# Mutational analysis of a minibinder against a Rhodobacterales heme oxygenase

Target, a biliverdin-producing heme oxygenase from Rhodobacterales: MMKTDFRHALRERTRTDHDLLDRMITTLDIAQLHDFRVFLQIHHCCFLVMQSRSLDQGLSTAPLSSMIDGLAMDLNIVSCNQSEIDLPIPSALDPLSIDYMVAGSRLGSKILYKRWSASTHPCVQRANTYFGQTSDPKLWSETCRALSAVPSGSERADIIVEDTKIQFQLFAAAFAKIVTAEDTLS

Starting 64-residue minibinder: MTEEEAEDAVEKAVVYLLNAITSKDPDELLSKAKSILEELLKDVSPEEVAKMMEDVIKDLFFYF

A model of the two together, with the target as the first chain:
């Protein structure tokens, strides 16, 4: 019998939710102004919800705050009204689940950086705070270490898995609502 | 080495490569990634390493 380290188990147990969200987000071309606005809106509203529902301080508390501020600055530059969006609000989120989502998002944003940086649109080029932020290279490794300390069969492990699914689903819900709203206004 | 140890080493190398994309001083990060991959290639075929890198990239990247 092999015991799976919890950080690997977390990845496996949330793979379907993760893959679905990735397919939705990759329909956006973030070099283009319209899709860039949609991207910024999705992330800003979802990160605000995650911040508001965190049970405690975590490894990602400071970087999440910085990411929210950068998204707000960039939304202002692209002249995007921050419409109120009715999202399913979770009751509480384990801070290590938030750490996993933020650390993974910061790594993935380095790939998105290449597409964003190829933009020829002046407004997209000027809105350079979120993608231009320096990320702590230790955030991912420290998050993985903390996850590995959680026993795979524990009650906390099950909470972290569920909270991670909820956050993926939160982003998917935001995508659906914001994309529908943008189509109606355009 | 075990398959899990090889996968963890590949993941570390990929993370160094990703961090090098936005670094002002990428040479040290690239050197660390190269060192890891060179050690892996002593025990693991290049084809297996490439497959592990593909899998890590698919699993690691939150494209959101």
């Amino acid at each position: 019998m092999m015991k799976t380290d919890f950080r690997h188990a977390l990845r496996e147990r949330t793979r379907t939710d993760h893959d679905l969200l990735d397919r939705m987000i990759t329909t956006l071309d973030i070099a283009q102004l319209h899709d860039f606005r949609v991207f910024l809106q999705i992330h800003h509203c979802c990160f605000l919800v995650m911040q508001s529902r965190s049970l405690d301080q975590g490894l990602s508390t400071a970087p999440l705050s910085s990411m929210i501020d950068g998204l707000a600055m960039d939304l202002n530059i692209v002249s995007c009204n921050q419409s109120e969006i009715d999202l399913p609000i979770p009751s509480a989120l384990d801070p290590l689940s938030i750490d996993y989502m933020v650390a993974g998002s910061r790594l993935g944003s380095k790939i998105l950086y290449k597409r964003w940086s190829a933009s020829t649109h002046p407004c997209v080029q000027r809105a350079n705070t979120y993608f231009g932020q320096t990320s702590d290279p230790k955030l991912w490794s420290e998050t993985c270490r903390a996850l590995s300390a959680v026993p795979s069969g524990s009650e906390r492990a099950d909470i972290i898995v569920e909270d991670t699914k909820i956050q993926f689903q939160l982003f998917a819900a935001a995508f659906a609502k914001i994309v529908t709203a943008e189509d109606t206004l355009s | 080495m075990t398959e899990e140890e090889a996968e963890d080493a590949v993941e570390k190398a990929v993370v160094y490569l990703l961090n090098a994309i936005t670094s002002k001083d990428p040479d040290e990060l690239l050197s660390k990634a190269k060192s890891i991959l060179e050690e892996l290639l002593k025990d693991v075929s290049p084809e297996e390493v490439a497959k592990m890198m593909e899998d890590v990239i698919k699993d690691l990247f939150f494209y959101f």

The site was largely helical, with a basic patch (Arg7, Arg11, Arg15), a hydrophobic surface (Leu107, Ile111, Trp140) and a pocket lined by His18, Tyr100, Met101, Gly104 and Phe168. The binder engaged it mainly through its first helix and aromatic C-terminal tail.

Nothing was measured in the laboratory: all structures and effects were computed. Each variant was built on, and compared with, the best design so far, termed the current lead.

## 1. Leu18Phe

With Leu18Phe in its first helix, the binder was predicted to be an equally tight partner. The ring packed against target Leu107 and Ile111 as leucine had, suggesting that this surface had room for more bulk but did not reward it. The starting design remained the lead.

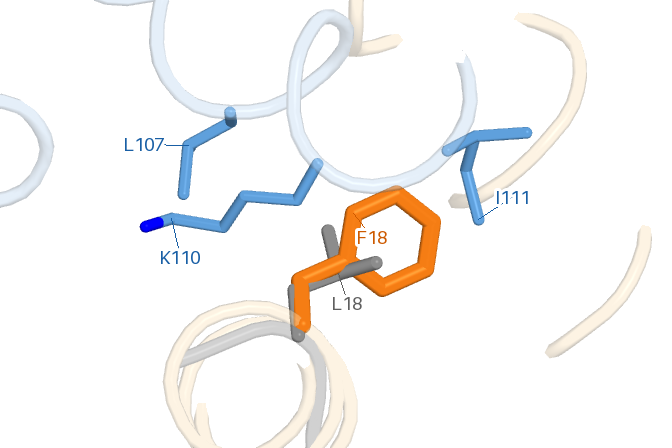
Leu18Phe near target Leu107, Lys110 and Ile111, with the old side chain gray, the new one orange and target residues blue. Throughout, dashed lines are the polar contacts of just the one model drawn; the discussion ignores those that don't recur across predictions.

## 2. Glu11Asp and Leu18Tyr

Together, Glu11Asp and Leu18Tyr probably left the binder holding the target less tightly, and both were dropped. No reliable binding arrangement emerged. Binder Glu11, also in the first helix, had formed salt bridges with target Arg7 and Arg11. Aspartate keeps the charge with less reach, but this variant alone could not separate the two mutations.

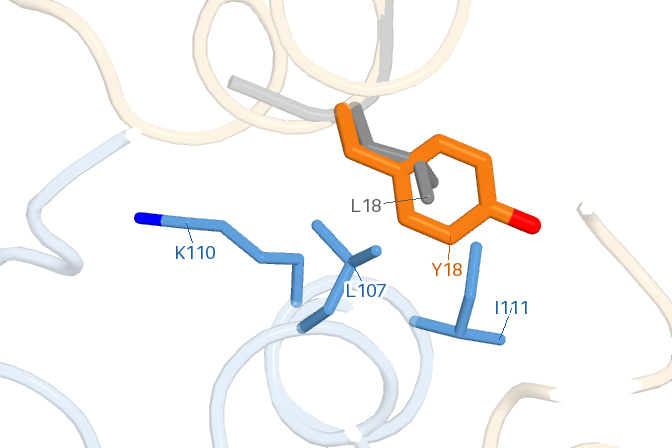
Leu18Tyr near target Leu107, Lys110 and Ile111.

## 3. Phe61Asn

The Phe61Asn variant was modelled as on par with the current lead and was not adopted. This tail position stopped packing against target Ile111, and binder Phe62 lost touch with target Met101 and Phe168. The backbone hydrogen bond from position 61 to target His18 survived, so the ring appeared dispensable at this stage.

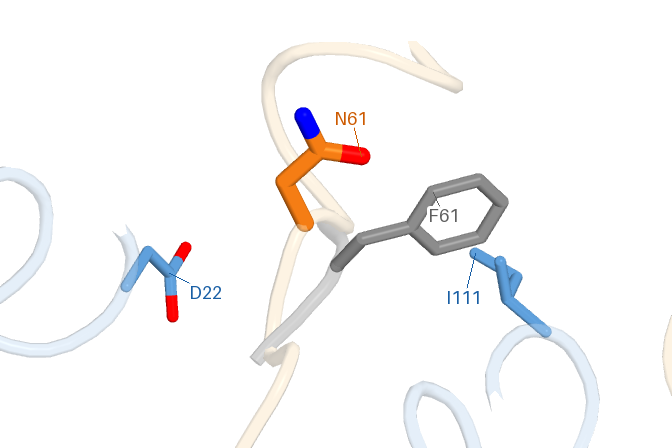
Phe61Asn near target Asp22 and Ile111.

## 4. Glu4Gln

The Glu4Gln mutation spared predicted affinity, leaving the lead unchanged. Near the start of the first helix, glutamate had rested against target His8. The neutral amide kept that contact and added a hydrogen bond to the histidine, without evident benefit.

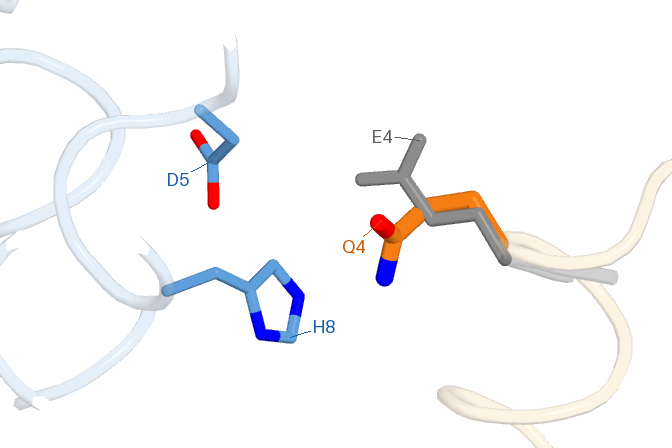
Glu4Gln near target Asp5 and His8.

## 5. Leu18Tyr

Computed affinity was maintained following Leu18Tyr alone, and the lead stayed in place. Tyrosine covered target Leu107 and Ile111, like leucine and phenylalanine before it. This pointed to Glu11Asp as the likely liability in variant 2, perhaps because the shorter acid could not bridge both target arginines.

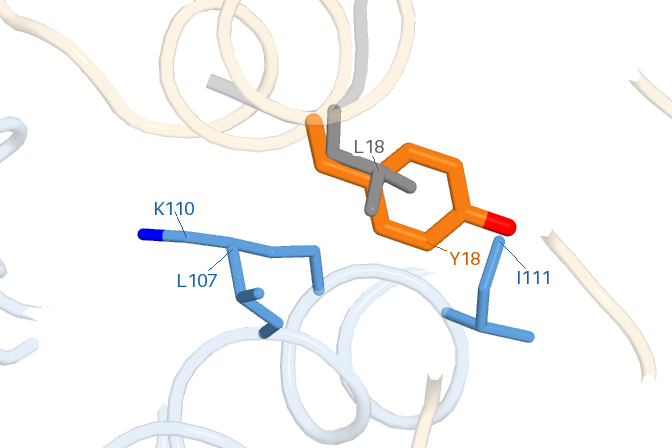
Leu18Tyr near target Leu107, Lys110 and Ile111.

## 6. Leu18Met and Phe62Leu

With Leu18Met and Phe62Leu engineered in, the binder was expected to be an unchanged partner, and neither was retained. Methionine preserved packing against target Leu107 and Ile111. In the pocket, leucine touched only target His18 and Gly104, giving up Tyr100, Met101, Ser105 and Phe168. A new salt bridge between binder Glu7 and target Arg11 may have offset that loss.

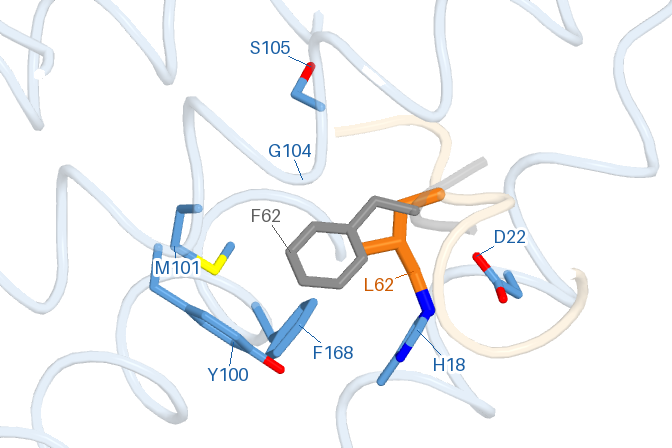
Phe62Leu near target His18, Tyr100, Met101, Gly104 and Phe168.

## 7. Glu4Arg and Asp59Asn

Glu4Arg combined with Asp59Asn probably made binding much tighter, and this variant became the current lead. Binder Arg4 kept the packing against target His8 and added a hydrogen bond. In the third helix, Asp59 had touched target Arg11 and formed a salt bridge with Arg15, whereas asparagine only grazed target His18. Elsewhere, binder Leu18 and Ile21 gained contact with target Lys110, and binder Asn19 hydrogen-bonded to target Ser135.

Neither mutation could be credited individually. Since Gln4 had also bonded to target His8 without benefit, a broader reseating of the binder was a plausible explanation.

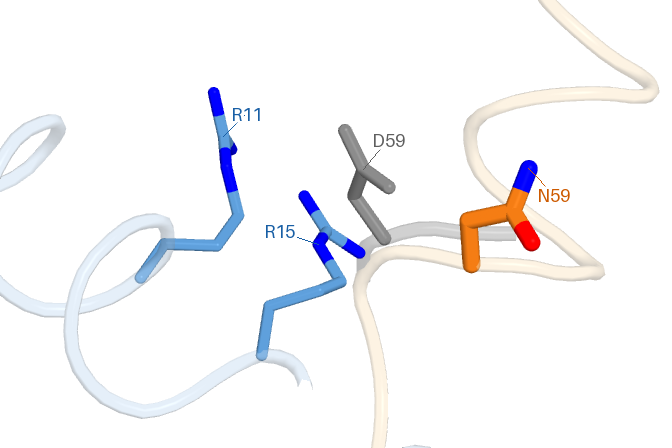
Asp59Asn near target Arg11 and Arg15.

## 8. Phe61Leu

The Phe61Leu variant was predicted to bind more loosely than the current lead and was discarded. In this lead, binder Phe61 spanned target Leu107, Ile111 and Trp140. Leucine missed Trp140, and binder Ile21 lost contact with target Lys110 and Tyr113. The ring seemed to matter once it reached this wider surface, which would explain why asparagine had been tolerated earlier.

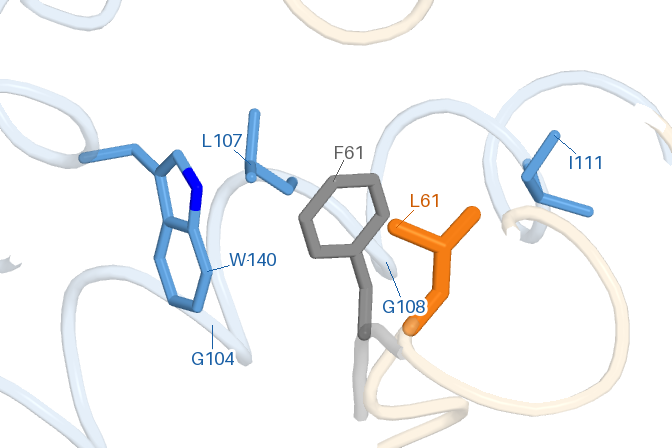
Phe61Leu near target Leu107, Ile111 and Trp140.

## 9. Leu60Phe

The Leu60Phe mutation boosted predicted affinity and was carried forward. At the base of the tail, leucine had touched target Arg11 and Trp140, while phenylalanine touched only Arg11. An aromatic face can interact favorably with arginine's positive charge, but the contacts alone did not explain the gain.

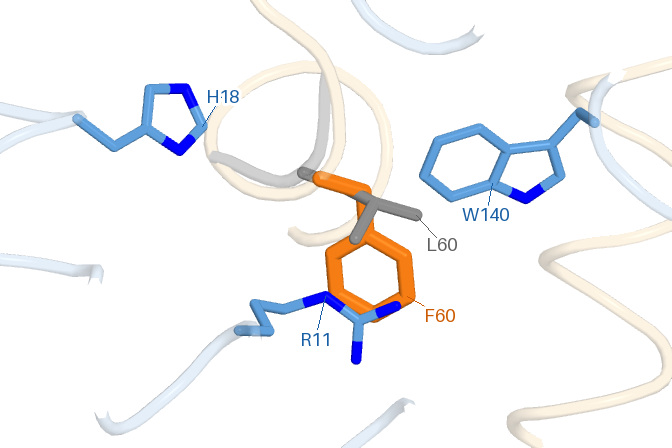
Leu60Phe near target Arg11, His18 and Trp140.

## 10. Phe62Leu

Modelled affinity decreased sharply following Phe62Leu alone, so phenylalanine was kept. The ring had filled the pocket, and its backbone had hydrogen-bonded to that of target Gly104. Leucine instead lay against target Ile111. The tail rearranged, with binder Phe60 leaving target Arg11 and binder Phe61 losing its bond to target His18.

In variant 6, leucine had stayed partly in the pocket, so the ring's anchoring role apparently depended on the surrounding sequence.

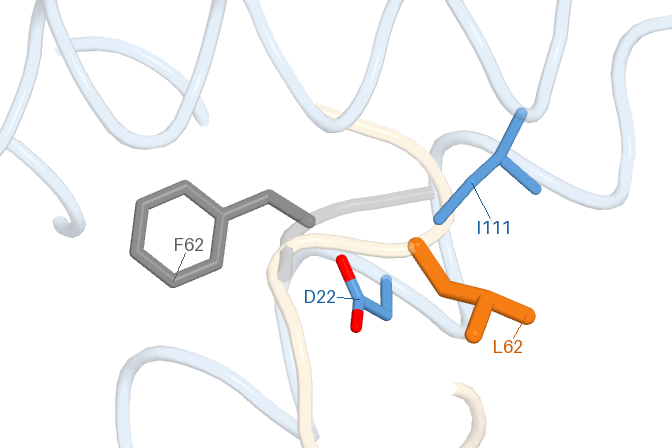
Phe62Leu near target Asp22 and Ile111, with the old binder laid onto the new pose.

## 11. Glu11Ala and Ile21Asp

Introducing Glu11Ala and Ile21Asp made the binder a far looser predicted partner, and the pair was rejected. The complex could not be modelled with confidence. Alanine could replace neither the glutamate's salt bridges to target Arg7 and Arg11 nor its hydrogen bond to Trp140. Aspartate put a charge where binder Ile21, in the first helix, had packed against target Lys110 and Tyr113. Either could have been responsible.

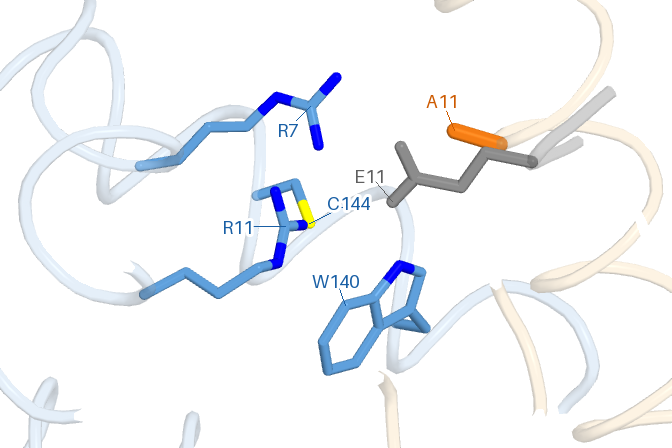
Glu11Ala near target Arg7, Arg11 and Trp140, with the variant laid onto the earlier design's pose.

## 12. Leu18Met

On its own, Leu18Met probably weakened binding, and it was not kept. Methionine still met target Leu107 and Ile111 but missed Lys110, and the hydrogen bonds from binder Arg4 and Asn19 to target His8 and Ser135 disappeared. The earlier, tolerated substitutions at position 18 predated its contact with target Lys110, suggesting that the fit had since become more selective.

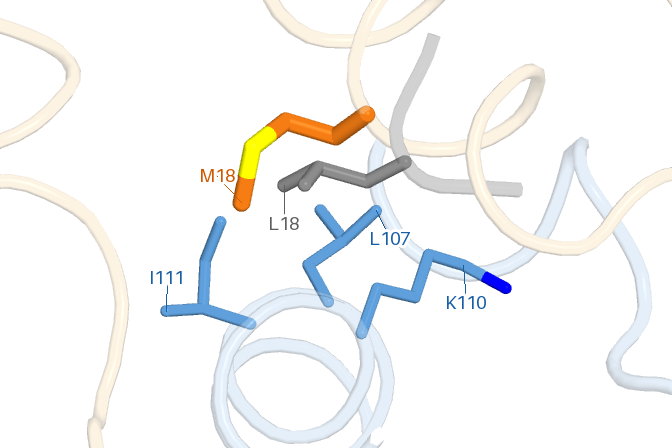
Leu18Met near target Leu107, Lys110 and Ile111.

## 13. Glu11Gln

The Glu11Gln variant ranked far below the current lead in predicted binding and was set aside. No dependable pose was found. Glutamine nearly matches glutamate in size but cannot form salt bridges, implying that target Arg7 and Arg11 needed a negative charge opposite them.

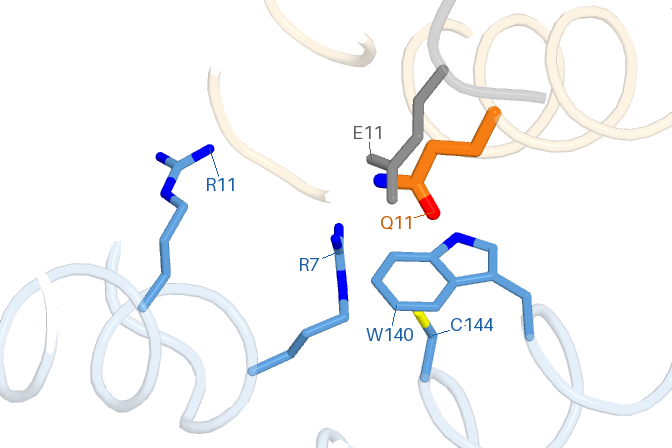
Glu11Gln near target Arg7, Arg11 and Trp140.

## 14. Asp8Ile

The Asp8Ile mutation severely compromised computed affinity and was dropped. In the first helix, aspartate had formed a salt bridge with target Arg7, whereas isoleucine found no stable partner. Binder Arg4 also detached from target His8, and binder Leu18 from target Ile111, suggesting that the acid had helped position the helix.

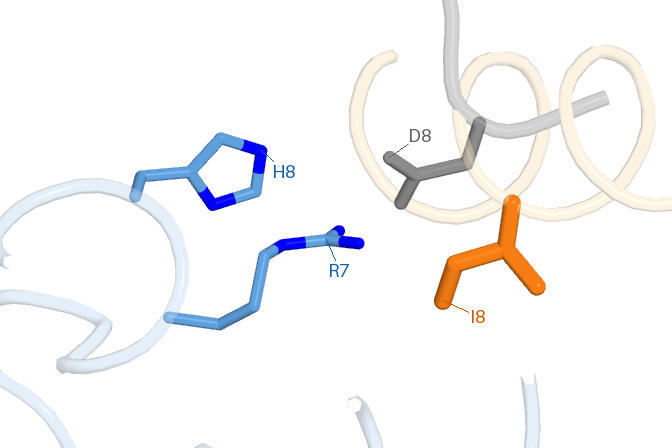
Asp8Ile near target Arg7 and His8.

## 15. Lys12Met

Predicted affinity increased following Lys12Met, and the variant became the current lead. Lysine had made no lasting contact from the first helix, but methionine packed against target Ser141. Binder Val15 and Tyr16 also reached target Pro137, and binder Asn19 bonded to the backbone of target Asp136. An uncharged side chain may have let the helix settle against this loop.

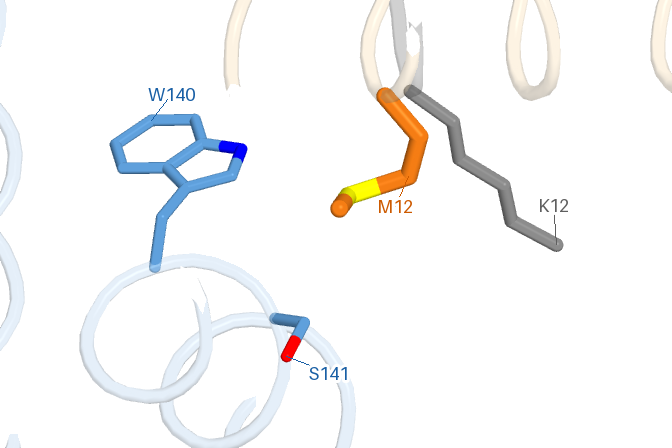
Lys12Met near target Trp140 and Ser141.

## 16. Glu11Gln

Engineered into the Met12 lead, Glu11Gln gave a much looser predicted partner and was again rejected. A lone hydrogen bond to target Arg7 replaced the salt bridges and the bond to target Trp140. Binder Arg4 now sat near the like-charged target Arg7, while binder Asn19 and Thr22 lost contacts with the target's loop. Hydrogen bonding apparently could not substitute for charge.

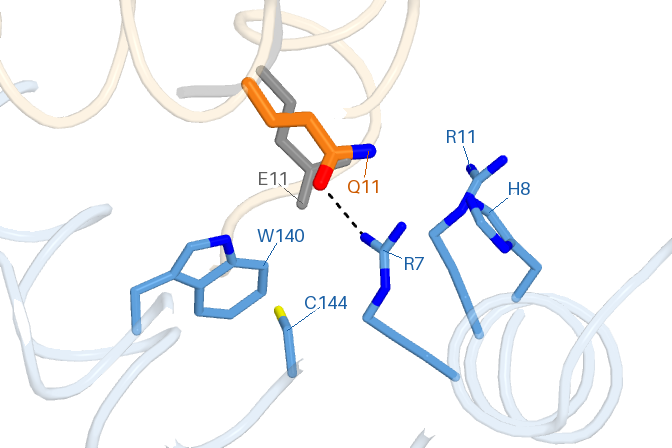
Glu11Gln near target Arg7, His8, Arg11 and Trp140.

## Best design and target preferences

Variant 15 was the best overall, carrying Glu4Arg, Lys12Met, Asp59Asn and Leu60Phe. Its interface was modelled with confidence, and it was predicted to bind far more tightly than the starting design.

Final sequence: MTEREAEDAVEMAVVYLLNAITSKDPDELLSKAKSILEELLKDVSPEEVAKMMEDVIKNFFFYF

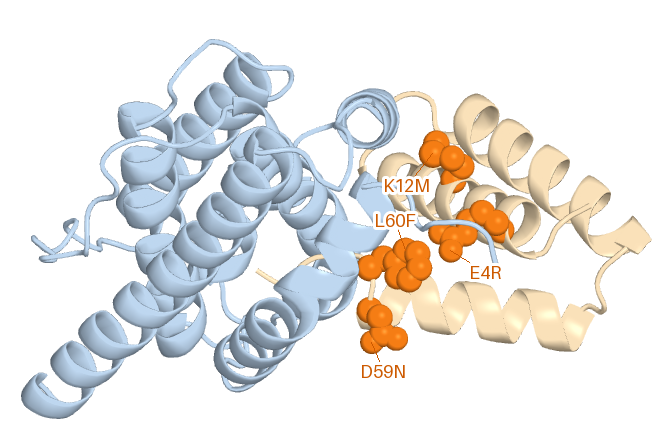
The final complex, with the target pale blue, the binder pale orange and side chains that differ from the start as orange spheres.

The predictions favored two acids on the binder's first helix: Asp8 facing target Arg7, and Glu11 spanning target Arg7, Arg11 and Trp140. Not every salt bridge was needed, since the one to target Arg15 was given up when Arg4 and Asn59 arrived as a favorable pair.

They also favored an aromatic tail, with binder Phe60 against target Arg11, Phe61 across target Leu107, Ile111 and Trp140, and Phe62 in the pocket by target Tyr100, Met101 and Phe168. Along the helix, they preferred binder Met12 against target Ser141 and Leu18 against target Leu107, Lys110 and Ile111.

The changes to avoid, by these predictions, were removing the charge at binder position 8 or 11 and, probably, shortening Glu11. Leucine at 61 or 62 and methionine at 18 were also disfavored in the improved binder, even though those positions had tolerated substitution in the starting design.